The target, an Alteromonadaceae protein of the polyketide cyclase / dehydrase and lipid transport family: MLDSVGVTIRKEDKCQMVNVYYQKKIAAKPQALRDILLDHHNLSDFFNAYFSVLRQENTNEISGGKGCVREVSILGVRFKEEMVHADDKRIEYRVVGDFPVKAHTGSIEFVPKENATLVSYRIRCRAPWYIPRWLLQRFLQNDVEQCLNRLGARFDSR

The starting nanobody: EVQLVESGGGLVQPGGSLTLSCAASGSISGASLTAWYRQAPGKKRELVAGILLNGNTFYMDSVKGRFTISRDNAKNSVYLQMNSLRAEDTAVYYCAALFLGDGVNIYWGQGTLVTVSS

Predicted structure:
């Protein structure tokens, strides 16, 4: 079996893959939602984790955008994430290196819908050998759901 | 460095109960994950139950409702109460303490055999 570039994908790599997804229609404009999710110092409002900024975004990028590196601390685990893309359509980030997960990509997309935004959050990664795939799936699924539900709750009275 | 020693395994009939114990040589309260794993012959080692740093517990689906993990930090000990045992629970059970911090540091016990058979 070959992937899209003709490289054989091992069965073991497929068994390690985690792919979580959640979407929510939120009564706010894409830029407002983006700016909240790029306010890294306050992300604990949406995630059960602590965040600190280690490196500011690249020159000419939006605040908290591409090139920004944050440290994430959760359940005694500390790791770095890098913002690889950020505009009013999409935020993309990744774990730096292979700890605590491998081949990680986090993606948040914003699609305008009249007086709201359809926000879609996806995380893909491979589980390391010491973390079962089902456990990582459960944690990451909860994270994306909690994030969007809490984000949406900020605008519910509107 | 922490050393872990499991005990309490043995032969038990289906429907029976066992309590596994894991004694640690030092504090394990700082571990990101304190857990029991098991390995049946010819199968991969799998996580059975665990305790996170915040004290929350979790279980694999096939043991949920039958097994209970607990930890006594004062005694540096971890326990697995196994009830309603089934033949598929037969395995070597391993205690583990995972100190993940900013890297991987995992301490394993030597294992204790649980056999569920008539």
């Amino acid at each position: 079996m070959l992937d899209s570039v003709g490289v054989t994908i091992r069965k073991e790599d497929k068994c390690q893959m985690v792919n979580v997804y959640y979407q929510k229609k939120i009564a706010a404009k894409p830029q407002a939602l983006r700016d909240i999710l790029l306010d890294h110092h306050n992300l604990s409002d949406f995630f059960n984790a602590y965040f600190s900024v280690l490196r500011q975004e690249n020159t000419n990028e939006i605040s908290g955008g591409k090139g920004c590196v944050r440290e994430v601390s959760i359940l005694g685990v500390r790791f770095k994430e890098e913002m690889v893309h950020a505009d009013d359509k999409r935020i993309e980030y990744r774990v730096v290196g292979d700890f605590p997960v491998k081949a990680h990509t986090g993606s948040i997309e914003f699609v305008p819908k009249e007086n709201a935004t359809l926000v879609s959050y996806r995380i893909r990664c491979r589980a390391p050998w010491y973390i079962p795939r089902w456990l990582l799936q459960r944690f990451l699924q909860n994270d994306v759901e909690q994030c969007l539900n809490r984000l949406g709750a900020r605008f519910d009275s509107r | 460095e922490v050393q872990l020693v499991e005990s309490g395994g043995g032969l038990v009939q289906p429907g029976g109960s066992l309590t596994l114990s894991c004694a640690a040589s030092g504090s394990i309260s700082g571990a990101s994950l304190t857990a029991w794993y098991r390995q049946a012959p010819g199968k991969k080692r799998e996580l059975v139950a665990g305790i996170l740093l915040n004290g929350n517990t979790f279980y694999m689906d096939s043991v949920k409702g039958r097994f209970t993990i607990s930890r006594d930090n004062a005694k540096n000990s971890v326990y697995l109460q196994m009830n309603s045992l089934r033949a598929e629970d037969t395995a070597v059970y391993y205690c583990a303490a995972l100190f993940l911090g900013d890297g991987v540091n995992i301490y394993w016990g030597q294992g204790t055999l649980v056999t569920v058979s008539s």

The site is largely hydrophobic. It spans target strand residues G76, V77 and R78, loop residues L75, F99 and W129 to P132, and helical W134, L135, R138 and F139. Numbering is sequential along each chain and follows no antibody scheme. All structures and outcomes here are computed, and none is backed by experiment. Each variant is compared with its parent, the best design so far.

## L52Y

In CDR2, L52 rests against target L75 and F139. Gain, loss or no change from L52Y?

A predicted loss. Tyrosine keeps only target L75, while binder M60 loses target W134 and binder G101 its hydrogen bond to target G76. The larger ring may shift the fit.

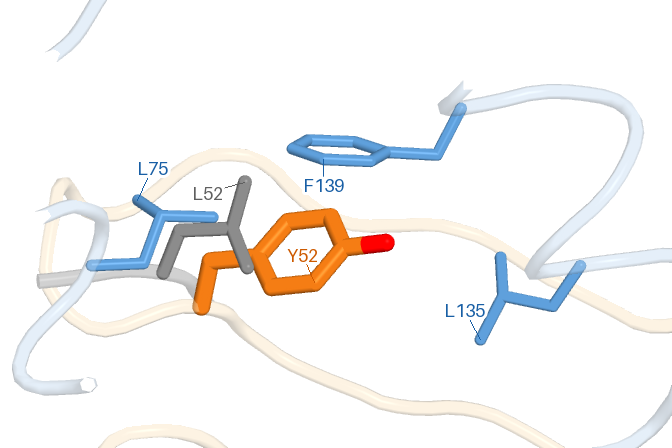
L52Y with target L75, L135 and F139, showing the old side chain in gray, the new in orange and target residues in blue. Each close-up shows one of several predicted models, with close polar atoms joined by dashes; the text goes by what most predictions agree on, which may be fewer bonds.

## N54E

N54, also in CDR2, lies against target L75. Would you regret ordering N54E?

Probably, as predicted binding is far worse. The nanobody has no reliable placement, perhaps because a charge is costly beside leucine.

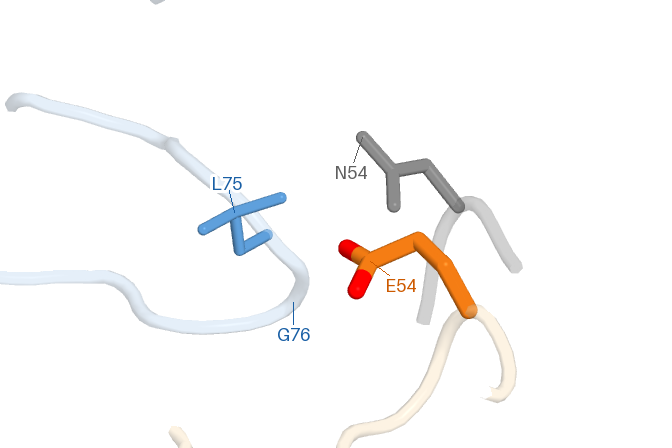
N54E with target L75 and G76.

## F58W and V104S

F58 in CDR2 contacts target W134 and L135, and V104 in CDR3 contacts target F99 and Y130. What would you expect F58W with V104S to do to binding?

Probably weaken it greatly. No dependable complex emerges. Either added bulk or lost hydrophobic surface could be responsible.

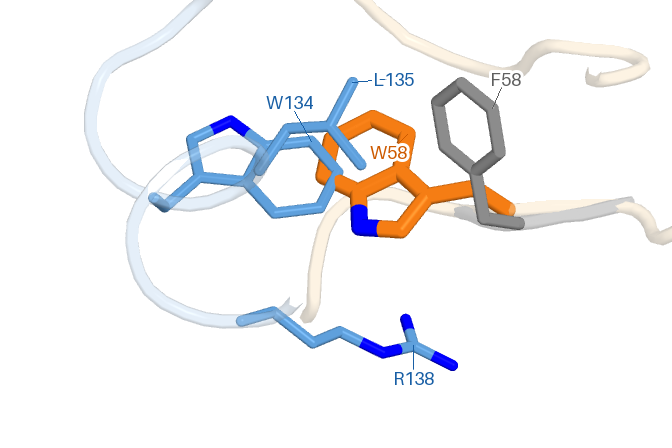
F58W laid onto the parent's pose, with target W134, L135 and R138.

## N54T

The parent still sets N54 against target L75. Does N54T bring a gain, a loss or neither?

A large predicted loss, with the binding position uncertain. Since neutral threonine suffers as glutamate does, charge cannot explain both, and asparagine's particular shape may matter.

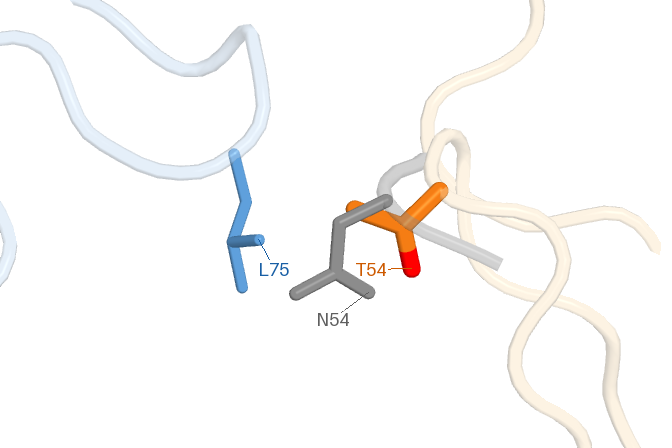
N54T with target L75.

## Y59W and I106L

Y59 in CDR2 grazes target W134, while I106 in CDR3 meets target W129 and Y130. Is Y59W with I106L an order you would regret?

Probably, because modelled binding falls sharply. There is no trustworthy structure to explain why, and neither substitution can be singled out.

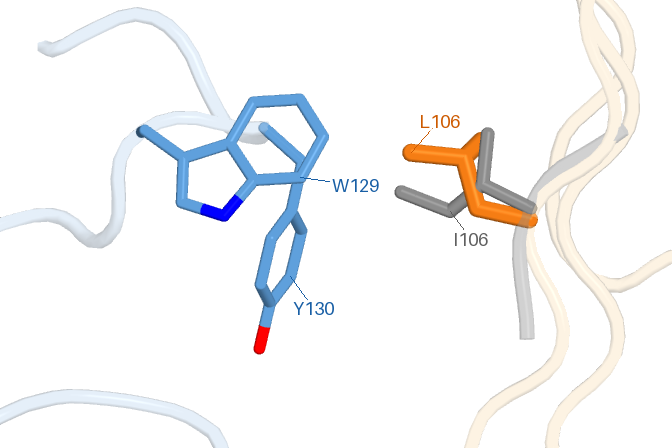
I106L laid onto the parent's pose, with target W129 and Y130.

## L100Q

L100 in CDR3 sits among target V77, F99 and Y130. What, if anything, should L100Q do to binding strength?

It is predicted to weaken it. The complex cannot be placed with confidence, but a polar amide plausibly suits this hydrophobic patch poorly.

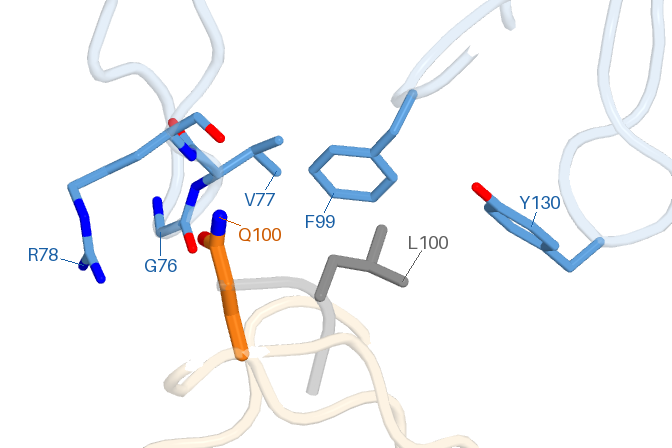
L100Q laid onto the parent's pose, with target V77, F99 and Y130.

## S32A, L100F and G103S

S32 in CDR1 brushes target L75 to V77. In CDR3, L100 contacts target V77, F99 and Y130, and G103 skims target F99. Gain, loss or no change from S32A, L100F and G103S together?

A large computed loss, leaving no credible pose. Phenylalanine may crowd the patch, though either accompanying substitution could contribute.

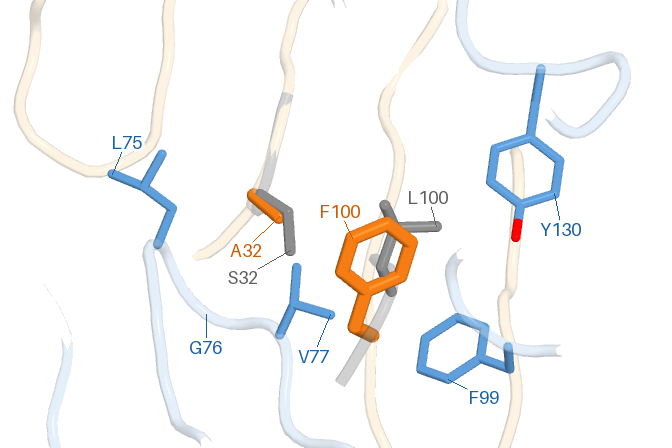
L100F and S32A laid onto the parent's pose, with target L75, V77, F99 and Y130.

## G101R

G101 in CDR3 makes backbone hydrogen bonds with target G76 and R78. Would you be sorry to have ordered G101R?

No, predicted binding improves, and this variant becomes the parent. R101 keeps the bond to target G76 and exchanges the other for packing against target R78. Contact along the long side chain may outweigh the repulsion between like charges.

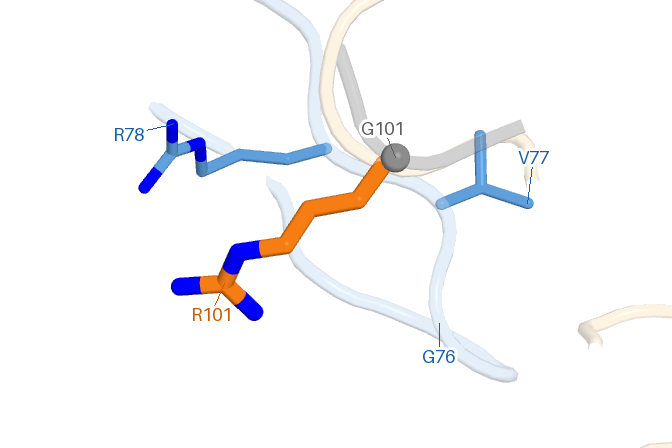
G101R with target G76, V77 and R78.

## L33W, R101E and V104I

L33 in CDR1 lightly touches target I131. Binder R101 engages target G76 and R78, and binder V104 meets target F99 and Y130. What do you expect from L33W, R101E and V104I combined?

Much weaker binding is predicted, with no settled placement. Glutamate might attract target R78, but any benefit could be masked by crowding from the other substitutions.

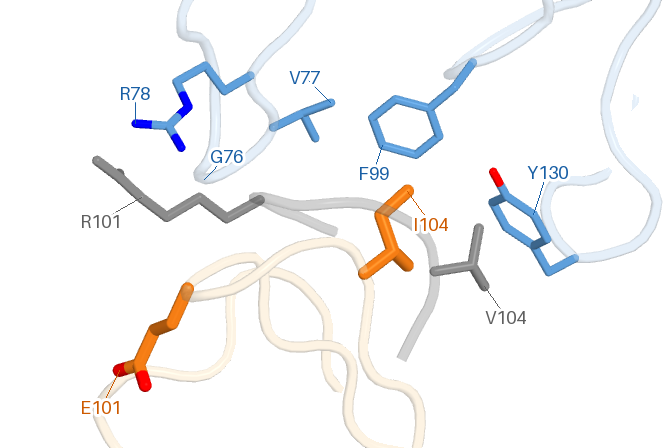
V104I and R101E laid onto the parent's pose, with target R78, F99 and Y130.

## S32T and L33I

In this parent's CDR1, S32 hydrogen-bonds to the backbone of target L75 and G76, and L33 grazes target I131. Are S32T and L33I together a gain, a loss or neither?

A predicted gain, and both carry forward. T32 only brushes target L75 and V77, and I33 stays marginal. Binder L100 loses target V77, while binder R101 loses its bond to target G76 and its packing with target R78. These contacts do not explain the improvement.

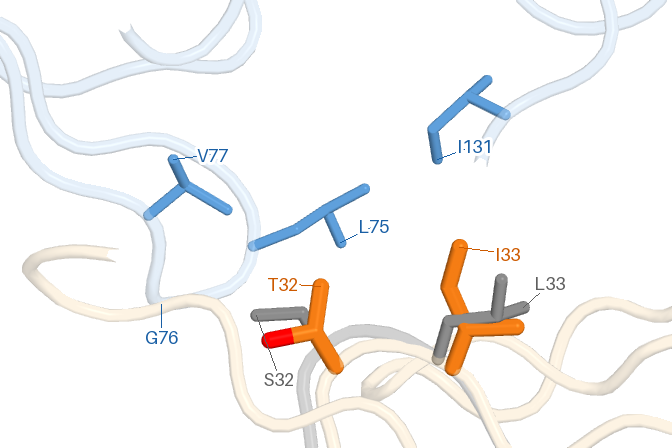
S32T and L33I with target L75, G76, V77 and I131.

## G103Y, V104P and N105D

In CDR3, G103 skims target F99, V104 contacts target F99 and Y130, and N105 has no lasting target contact. Would you regret ordering G103Y, V104P and N105D?

No, modelled binding improves, making this the parent. P104 keeps valine's partners, Y103 remains peripheral and D105 makes no steady contact. Binder R101 no longer holds its charge near target R78. That relief, or proline stiffening the loop, may help, but no substitution is isolated.

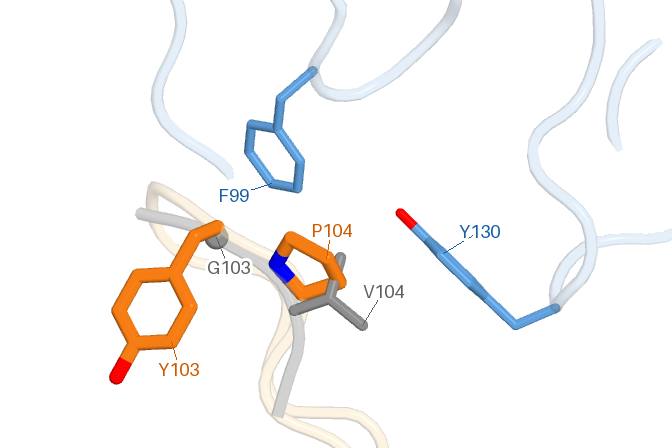
V104P and G103Y with target F99 and Y130.

## Y59F, L98F and Y103H

Y59 in CDR2 grazes target W134 and R138. In CDR3, L98 presses against target Y130, and Y103 brushes target F99. How should Y59F, L98F and Y103H affect binding?

They probably weaken it greatly. Local contacts change little, but framework Y37 loses its hydrogen bond to the target Y130 backbone, and framework W108 loses target W129. The bulkier F98 might displace that target loop.

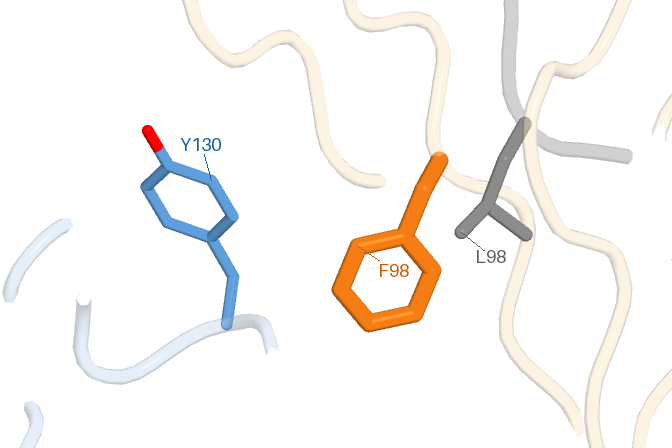
L98F with target Y130.

## D102F, Y103W and P104M

In CDR3, D102 now only skims target R78 and F99, Y103 grazes target F99, and P104 meets target F99 and Y130. Gain, loss or no change from D102F, Y103W and P104M?

A large predicted loss, despite new contacts. F102 reaches target E71 and R78 to K80, M104 meets target W129 and Y130, and W103 stays peripheral. Binder L100 regains target V77 and, like F102, bonds to the target R78 backbone. However, binder R101 loses its own bond there, and binder I106 loses target Y130, suggesting an unfavorably rearranged loop.

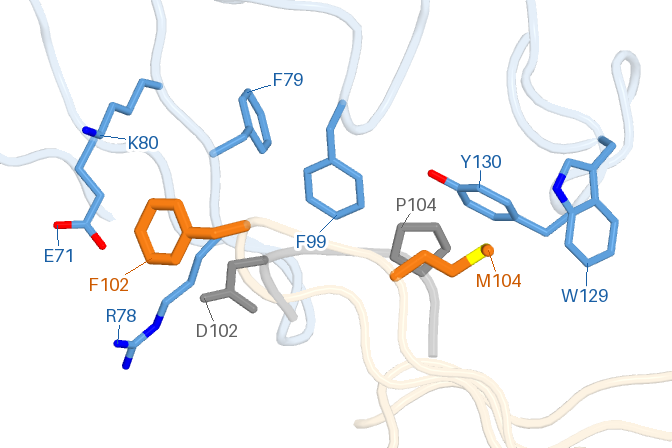
D102F and P104M with target E71, R78, F79, K80, W129 and Y130.

## N56S

N56 in CDR2 has no persistent target contact. Is N56S an order to regret?

Not really, as predicted binding is about the same, and the parent stays. Serine also finds no steady partner, which probably explains the tolerance.

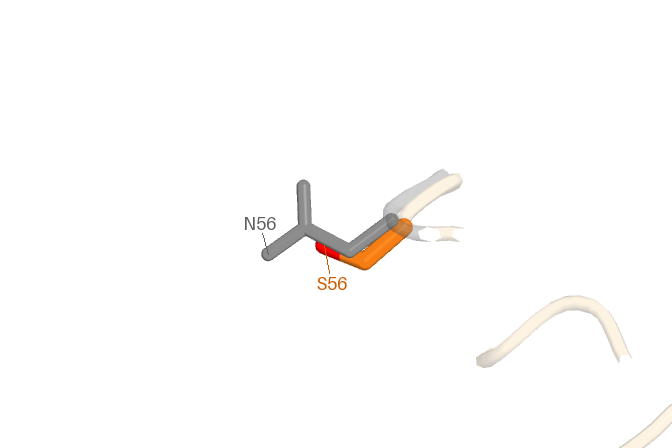
N56S, with no target residue near enough to draw.

## R101Y

In the parent, R101 makes a backbone hydrogen bond with target R78. What would you expect R101Y to do to binding?

Probably little, and the parent is retained. Tyrosine preserves that bond and adds contact with target G76, suggesting that positive charge is dispensable here.

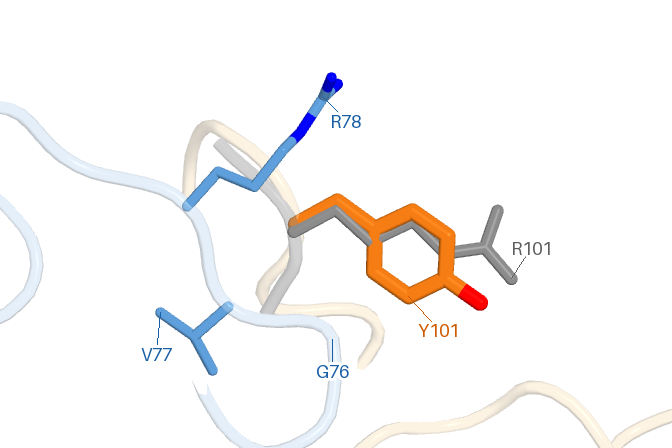
R101Y with target G76, V77 and R78.

## What the predictions favor

The best design carries S32T, L33I, G101R, G103Y, V104P and N105D. Its interface is confidently modelled, and its predicted binding is far better than the starting nanobody's.

Its sequence: EVQLVESGGGLVQPGGSLTLSCAASGSISGATITAWYRQAPGKKRELVAGILLNGNTFYMDSVKGRFTISRDNAKNSVYLQMNSLRAEDTAVYYCAALFLRDYPDIYWGQGTLVTVSS

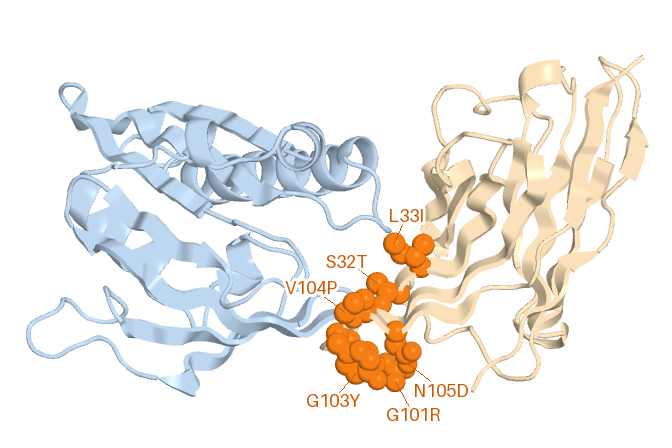
The final complex, with the target pale blue, the binder pale orange and side chains that differ from the start as orange spheres.

The predictions favor compact hydrophobic side chains at binder L98, L100, P104 and I106, covering target F99, W129 and Y130. Framework Y37 adds a hydrogen bond there, and framework W108 an aromatic contact. Binder L47, L52, L53, F58 and M60 cover target L75, P132 and the helix. Binder position 101 pairs with the target strand through its backbone and accepts arginine or tyrosine, while position 54 favors asparagine over glutamate or threonine.

In the binder, the predictions argue against tyrosine at 52 and glutamine at 100. Larger aromatics at 33, 58, 59, 98, 100 and 102 also warrant caution, although they appear only alongside other substitutions. Preserving the existing hydrophobic fit seems to matter more to this target than adding contacts.